Mutating a nanobody against a Bacillaceae DUF2624 protein

The target was a DUF2624 domain-containing protein from Bacillaceae.

Target sequence: MSTFIKELIAKKISQLSPEELLTYSKQYGFSITNAQAKTITTYLKTHHIDPFSADNRAKMLQELARITDLNTAKKAQKLFNEIVKSHGLESLFY

Starting nanobody, numbered sequentially rather than by an antibody scheme: EVQLVESGGRLVRTGGSLRLSCAASGFTSLIEYMGWFRQAPGKEREVVAAINTDDGSTWHADFVKGRFTISRDNAKNTVYLQMNSLKPEDTAVYYCAATFFEPPRFREGTFSYWGQGTQVTVSS

Predicted structure:
């Protein structure tokens, strides 16, 4: 059950458009540029994406820091921790 | 990437003390937790202690409480394990570990980066 759901979520993440990413980032208080959104979504389309793997999340976070900046990456890190904890989602990611 | 280098493992007598160090380099600003694990021959790797690198809060396994203390330097790039009242059952390879995301449980699968290990041997 959860494996199929995880695969569907990972596929949706890998297929995000730059426009969708810009929209979601604004909703969560990020200020990324259009160029950054295009580079991020290109990374997501051209690499193996498994946000439920701790190793894959670490690689994704490092790449986010490289494309944007350290402060943006730290903000995303905090947001992820808050969402997982506040919704009791630990079992999906760990 | 993050690189972790442990040091300080050696042979000590029962009842002795030892301090392990772990130096982190690379993307260290993204580290949220560091910890010490150990693996005795024929056993699974088990968590000994962990520390939140932002606020310095610590956690210790019950089997080491009162004997081992995890700590860090002010630069937050080096963590230590002070080991007191050592017993032969503490003999193991000790590994430093780090992760970018707050783990709900301190276990091998929740840490992403690992050092090479340092051998601690406690003789009778």
């Amino acid at each position: 059950m959860s494996t199929f759901i995880k695969e569907l979520i990972a596929k949706k993440i890998s297929q995000l458009s730059p426009e969708e990413l810009l929209t979601y980032s604004k909703q969560y208080g990020f200020s990324i540029t259009n160029a950054q959104a295009k580079t991020i979504t290109t990374y997501l389309k051209t690499h193996h994406i498994d946000p439920f793997s701790a190793d894959n999340r670490a690689k994704m976070l490092q790449e986010l820091a490289r494309i944007t900046d350290l402060n943006t990456a730290k903000k995303a890190q905090k947001l992820f921790n808050e969402i997982v904890k506040s919704h009791g989602l630990e079992s999906l990611f760990y | 990437e993050v690189q972790l280098v442990e040091s300080g493992g050696r042979l000590v007598r029962t009842g002795g003390s030892l301090r392990l160090s772990c130096a982190a380099s690379g993307f260290t600003s993204l580290i949220e937790y560091m910890g010490w694990f150990r693996q005795a021959p024929g056993k699974e790797r088990e968590v000994v202690a962990a520390i939140n690198t932002d606020d310095g809060s610590t956690w210790h396994a019950d089997f080491v409480k009162g004997r081992f203390t995890i700590s860090r330097d002010n630069a937050k790039n080096t963590v230590y394990l002070q080991m007191n009242s050592l017993k032969p059952e503490d003999t193991a390879v000790y590994y430093c570990a780090a992760t970018f995301f707050e783990p709900p449980r301190f276990r091998e699968g929740t840490f992403s980066y690992w050092g090479q290990g340092t051998q601690v041997t406690v003789s009778s």

All structures and effects described here were computed, and none was confirmed by experiment.

Round 1. P104V, in the nanobody's CDR3, ranked better than the starting design. Proline had rested against target E90 and Y94, and valine kept both contacts while also reaching F93. Its branched, nonpolar side chain probably fitted the aromatic end of the target chain more fully. This variant became the parent sequence.

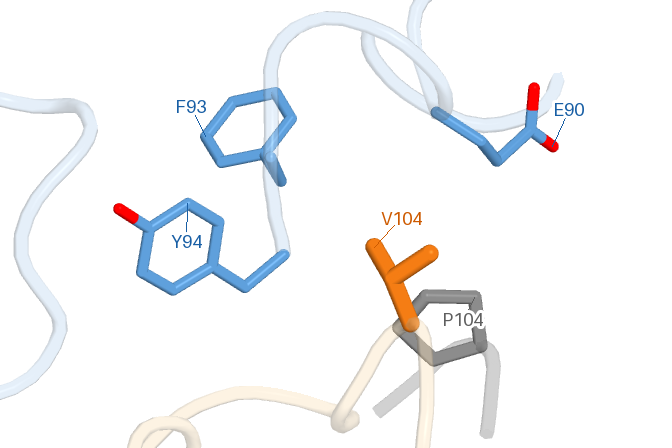
P104V beside target E90, F93 and Y94, with the old side chain in gray, the new one in orange and target residues in blue. Each close-up shows one of several predicted models, with close polar atoms joined by dashes; the text follows the consensus of the predictions, so the two can differ.

Round 2. V104A had a negative predicted effect. Valine had spanned target E90, F93 and Y94, whereas the alanine variant could not be placed reliably on the target. Removing two methyl groups plausibly left too little side chain to cover that patch.

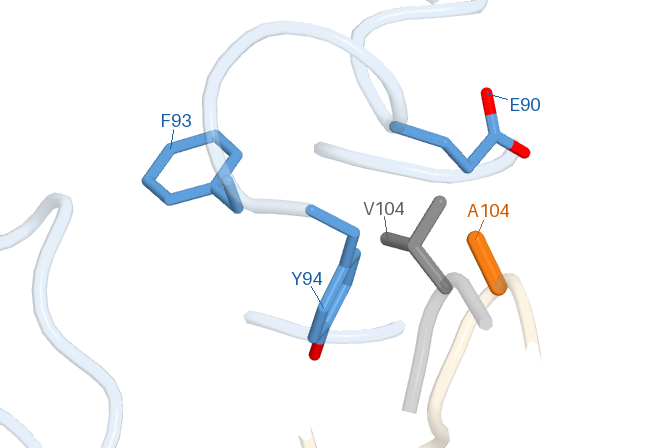
V104A with target E90, F93 and Y94.

Round 3. V104S ranked worse than the parent sequence. Again there was no trustworthy model of the complex to inspect. Serine is small and polar, so it was probably a poor substitute for valine against the rings of target F93 and Y94.

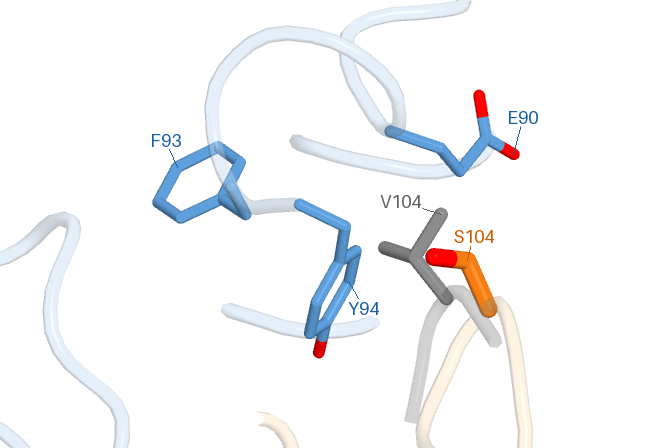
V104S near target E90, F93 and Y94.

Round 4. F100D and V104P, both in CDR3, were together predicted to be severely damaging. Binder F100 had lain against target A58, L61 and Q62, with its backbone hydrogen-bonded to Q77. The variant gave no dependable binding geometry. A carboxylate on that largely nonpolar helical surface could be costly, but its effect could not be separated from that of restoring proline.

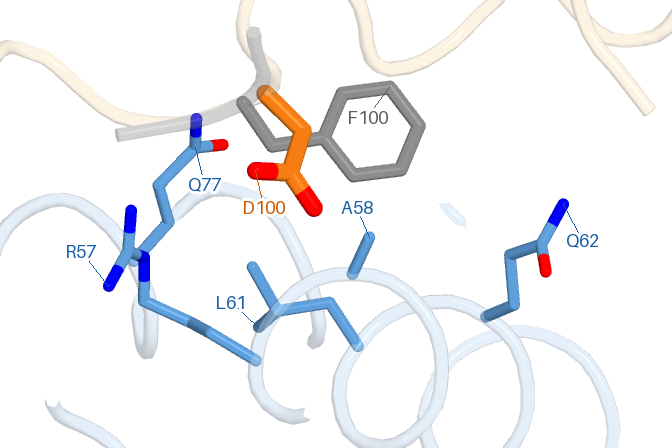
F100D among target R57, A58, L61, Q62 and Q77.

Round 5. S29E, in CDR1, was expected to enhance affinity. Serine and glutamate both touched target L70, so the contacts did not explain the gain. Attraction to the nearby target K74 was conceivable, although no salt bridge appeared. E29 joined V104 in the parent sequence.

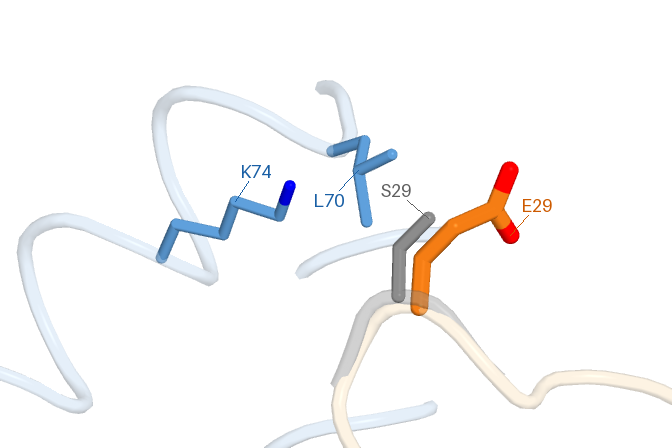
S29E with target L70 and K74.

Round 6. The CDR3 pair F101E and E102Q ranked worse. Binder F101 had nestled among target R57, L61, Q77 and F80; glutamate instead formed a salt bridge with R57 and a hydrogen bond to Y94. Binder Q102 lost the salt bridge to target K85 and only grazed N81 and Y94. Contacts shifted elsewhere too, with CDR1 gaining some packing but losing its hydrogen bond to target N81. The new interactions apparently did not repay what the pair gave up.

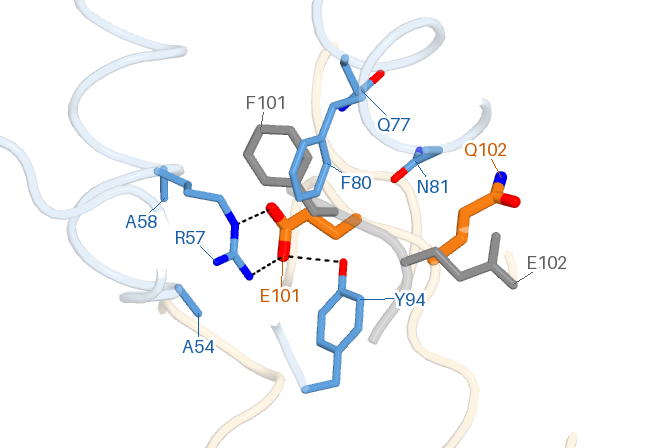
F101E and E102Q with target residues including R57, F80, N81 and Y94.

Round 7. E29D in CDR1 and F101L in CDR3 had a strongly negative predicted effect. One shortened the acid beside target L70, and the other removed the aromatic ring next to target L61 and F80. With no credible placement of the nanobody, neither mutation could be singled out, although both looked chemically conservative.

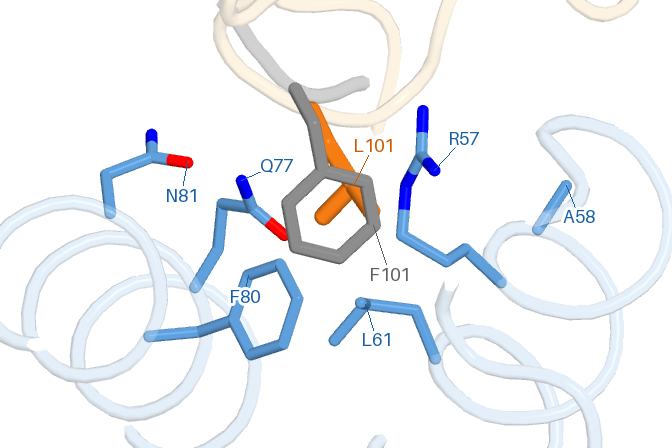
F101L among target R57, A58, L61, Q77, F80 and N81.

Round 8. R105I, in CDR3, was expected to reduce affinity. Both side chains leaned on target Y94, leaving no obvious explanation in the contacts. Arginine's flexibility or positive charge may have suited this end of the target better.

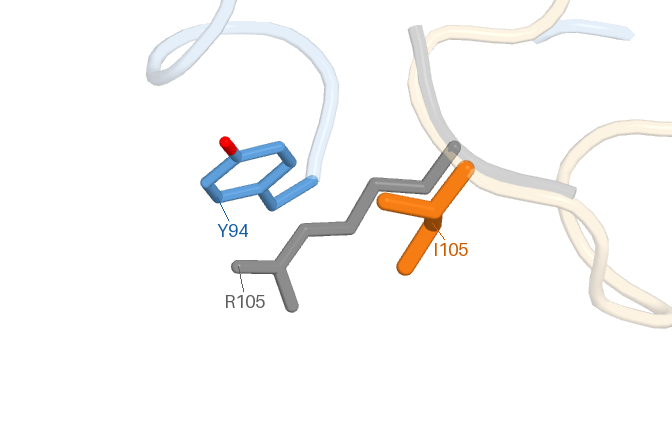
R105I beside target Y94.

Round 9. F111Y, in CDR3, was predicted to be tolerated, with essentially no change in rank. Phenylalanine had only brushed target D55, and tyrosine brushed A54, while binder L30 picked up a contact with target A73. The added hydroxyl seemed to have little to engage, and F111 was retained.

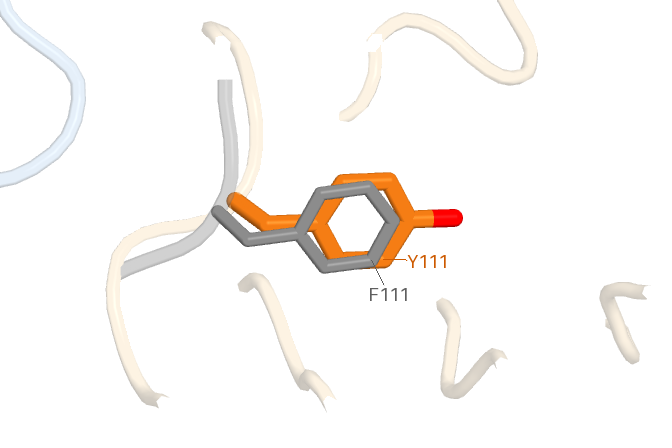
F111Y, with no target residue close enough to be drawn.

Round 10. V104L ranked worse. Leucine still met target E90 and F93 but no longer touched Y94. Since alanine had also fallen short, the site appeared to favor valine's particular size and shape, with no benefit from extra hydrophobic bulk.

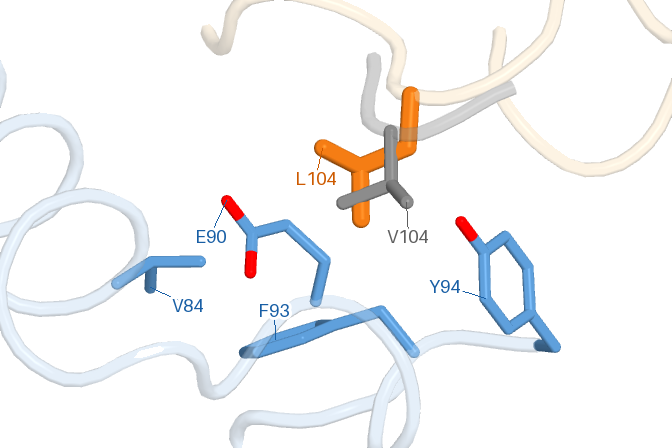
V104L with target V84, E90, F93 and Y94.

Round 11. F101T was predicted to be damaging. Threonine hydrogen-bonded to target R57 and stayed against F80, but gave up the contacts with L61 and Q77. Because this mutation came alone, it offered the clearest evidence that a broad nonpolar side chain was worth more here than an added polar contact.

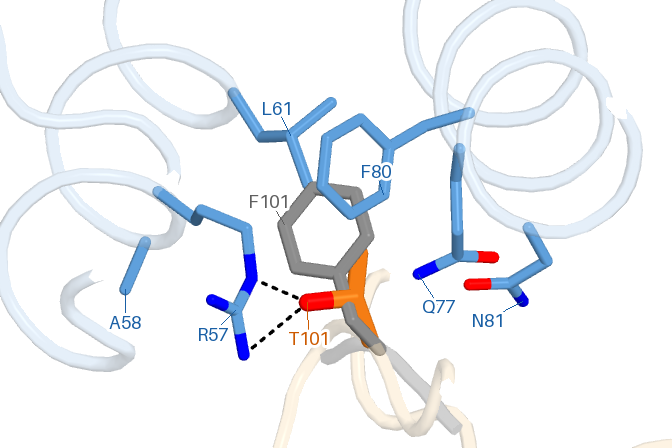
F101T with target residues including R57, L61, Q77 and F80.

Round 12. Y113M, at the end of CDR3, ranked about level with the parent sequence. Tyrosine had touched target A58 and hydrogen-bonded to Q62, whereas methionine made no persistent contact. Binder S112 also traded its hydrogen bond to target A54 for simple packing. These interactions apparently contributed little on balance, though Y113 stayed in place.

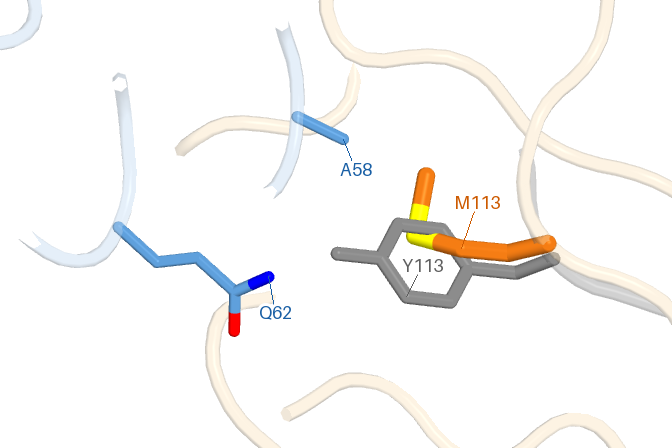
Y113M near target A58 and Q62.

Round 13. The predicted effect of V104P was negative. Proline kept target E90 and Y94 but lost F93, and binder E32 no longer packed against target Q77. This mirrored the first round and supported the idea that reaching both aromatic residues mattered.

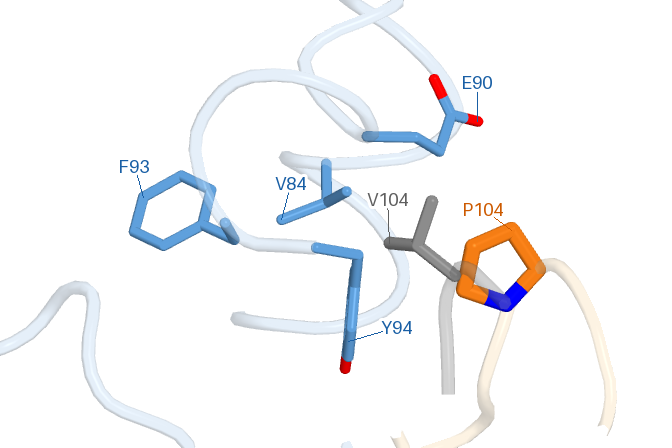
V104P with target V84, E90, F93 and Y94.

Round 14. T110Q, in CDR3, had a neutral predicted effect. Threonine had made only glancing contact with target A54 and F93, while the longer glutamine hydrogen-bonded to the F93 backbone. Such a bond may do little more than replace one with water. The mutation was not carried forward.

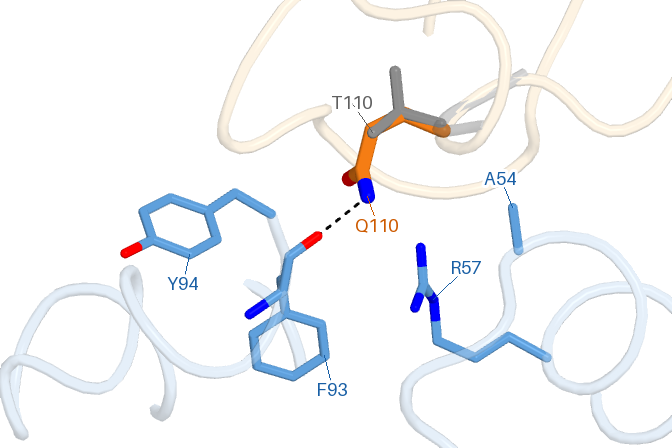
T110Q among target A54, R57, F93 and Y94.

Round 15. S112Y, in CDR3, ranked far worse. Serine's hydrogen bond to the backbone of target A54 gave way to a tyrosine hydrogen bond with D55 and packing against D55 and A58. Those contacts alone did not account for so large a drop. The bulky ring may have kept the loop from seating closely against the helix.

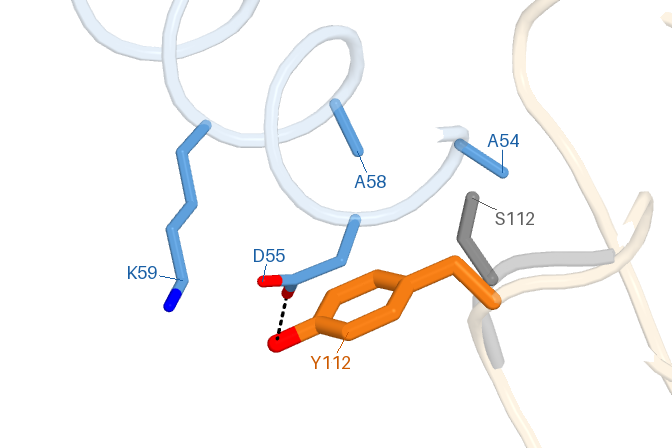
S112Y beside target A54, D55, A58 and K59.

Round 16. E102L with V104L was expected to reduce affinity sharply. Binder L102 made backbone hydrogen bonds to target N81 and Y94 and lay against N81, but the salt bridge to K85 was gone. Binder L104 missed target F93, and binder F101 lost target Q77. The drop exceeded that for V104L alone, suggesting that the acid at 102 mattered.

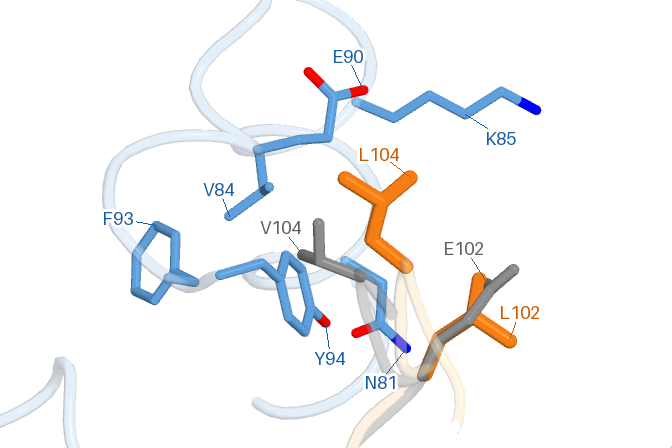
E102L and V104L with target N81, V84, K85, E90, F93 and Y94.

Round 17. G109R and S112A, both in CDR3, were predicted to be advantageous. Glycine had scarcely reached target A54, whereas arginine lay against Y94 and hydrogen-bonded to its backbone. Alanine replaced serine's hydrogen bond to target A54 with a nonpolar contact, and binder F100 lost touch with target Q62. Either arginine's reach or alanine's compact fit could have helped, and both mutations entered the parent sequence.

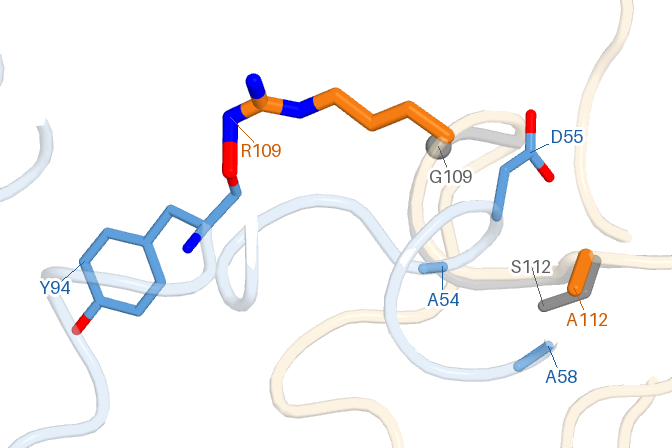
G109R and S112A with target A54, D55, A58 and Y94.

Round 18. R105F ranked worse than the updated parent sequence. Phenylalanine kept the contact with target Y94 and added F93, and binder R109 gained a hydrogen bond to the target F93 backbone. However, binder V104 lost target Y94, so the ring may have disturbed its neighbor's fit. Like isoleucine, it also removed a positive charge, and arginine was retained.

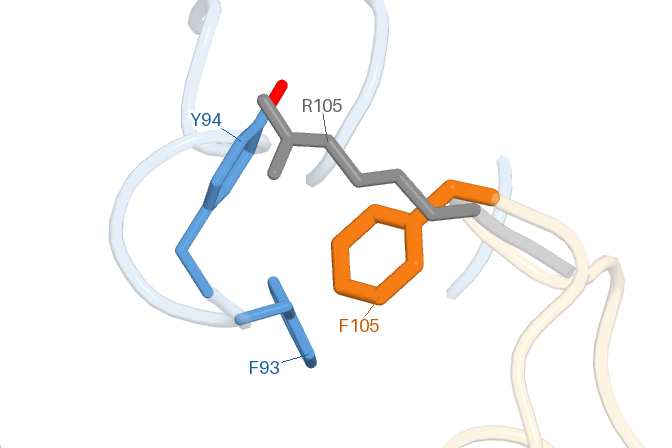
R105F beside target F93 and Y94.

The best design came from round 17 and carried S29E, P104V, G109R and S112A. It ranked far better than the starting nanobody, and its interface was predicted with moderate confidence.

Final sequence: EVQLVESGGRLVRTGGSLRLSCAASGFTELIEYMGWFRQAPGKEREVVAAINTDDGSTWHADFVKGRFTISRDNAKNTVYLQMNSLKPEDTAVYYCAATFFEPVRFRERTFAYWGQGTQVTVSS

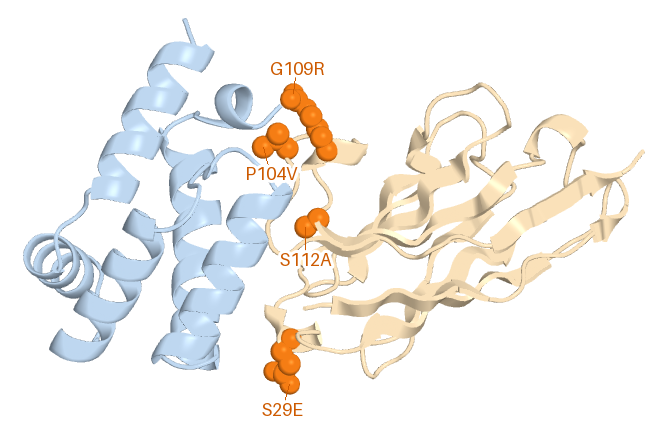
The whole final complex, with the target in pale blue, the binder in pale orange and side chains that differ from the start as orange spheres.

Overall, the predictions favored a binder that met the target's helices with aromatic side chains and a few acids. In CDR3, F101 covered target R57, L61, Q77 and F80, F100 sat on A58 and L61, and E102 paired with K85, although positions 100 and 102 were only changed alongside other mutations. In CDR1, glutamate was preferred to serine at 29, beside target L70. Binder L30 lay against target L61 and L70, and binder E32 hydrogen-bonded to target N81, but neither was tested.

At the target's F93 and Y94, the predictions favored a compact, branched valine at binder position 104, with arginine at 105 also touching Y94. Arginine at 109 and a small alanine at 112 were favored as a pair, while binder positions 110, 111 and 113 each tolerated the one substitution tried. The changes to avoid were smaller or polar replacements for the aromatics at 100 and 101, loss of the acid at 102, proline or a smaller or larger side chain at 104, hydrophobic substitutes at 105, and a bulky ring at 112.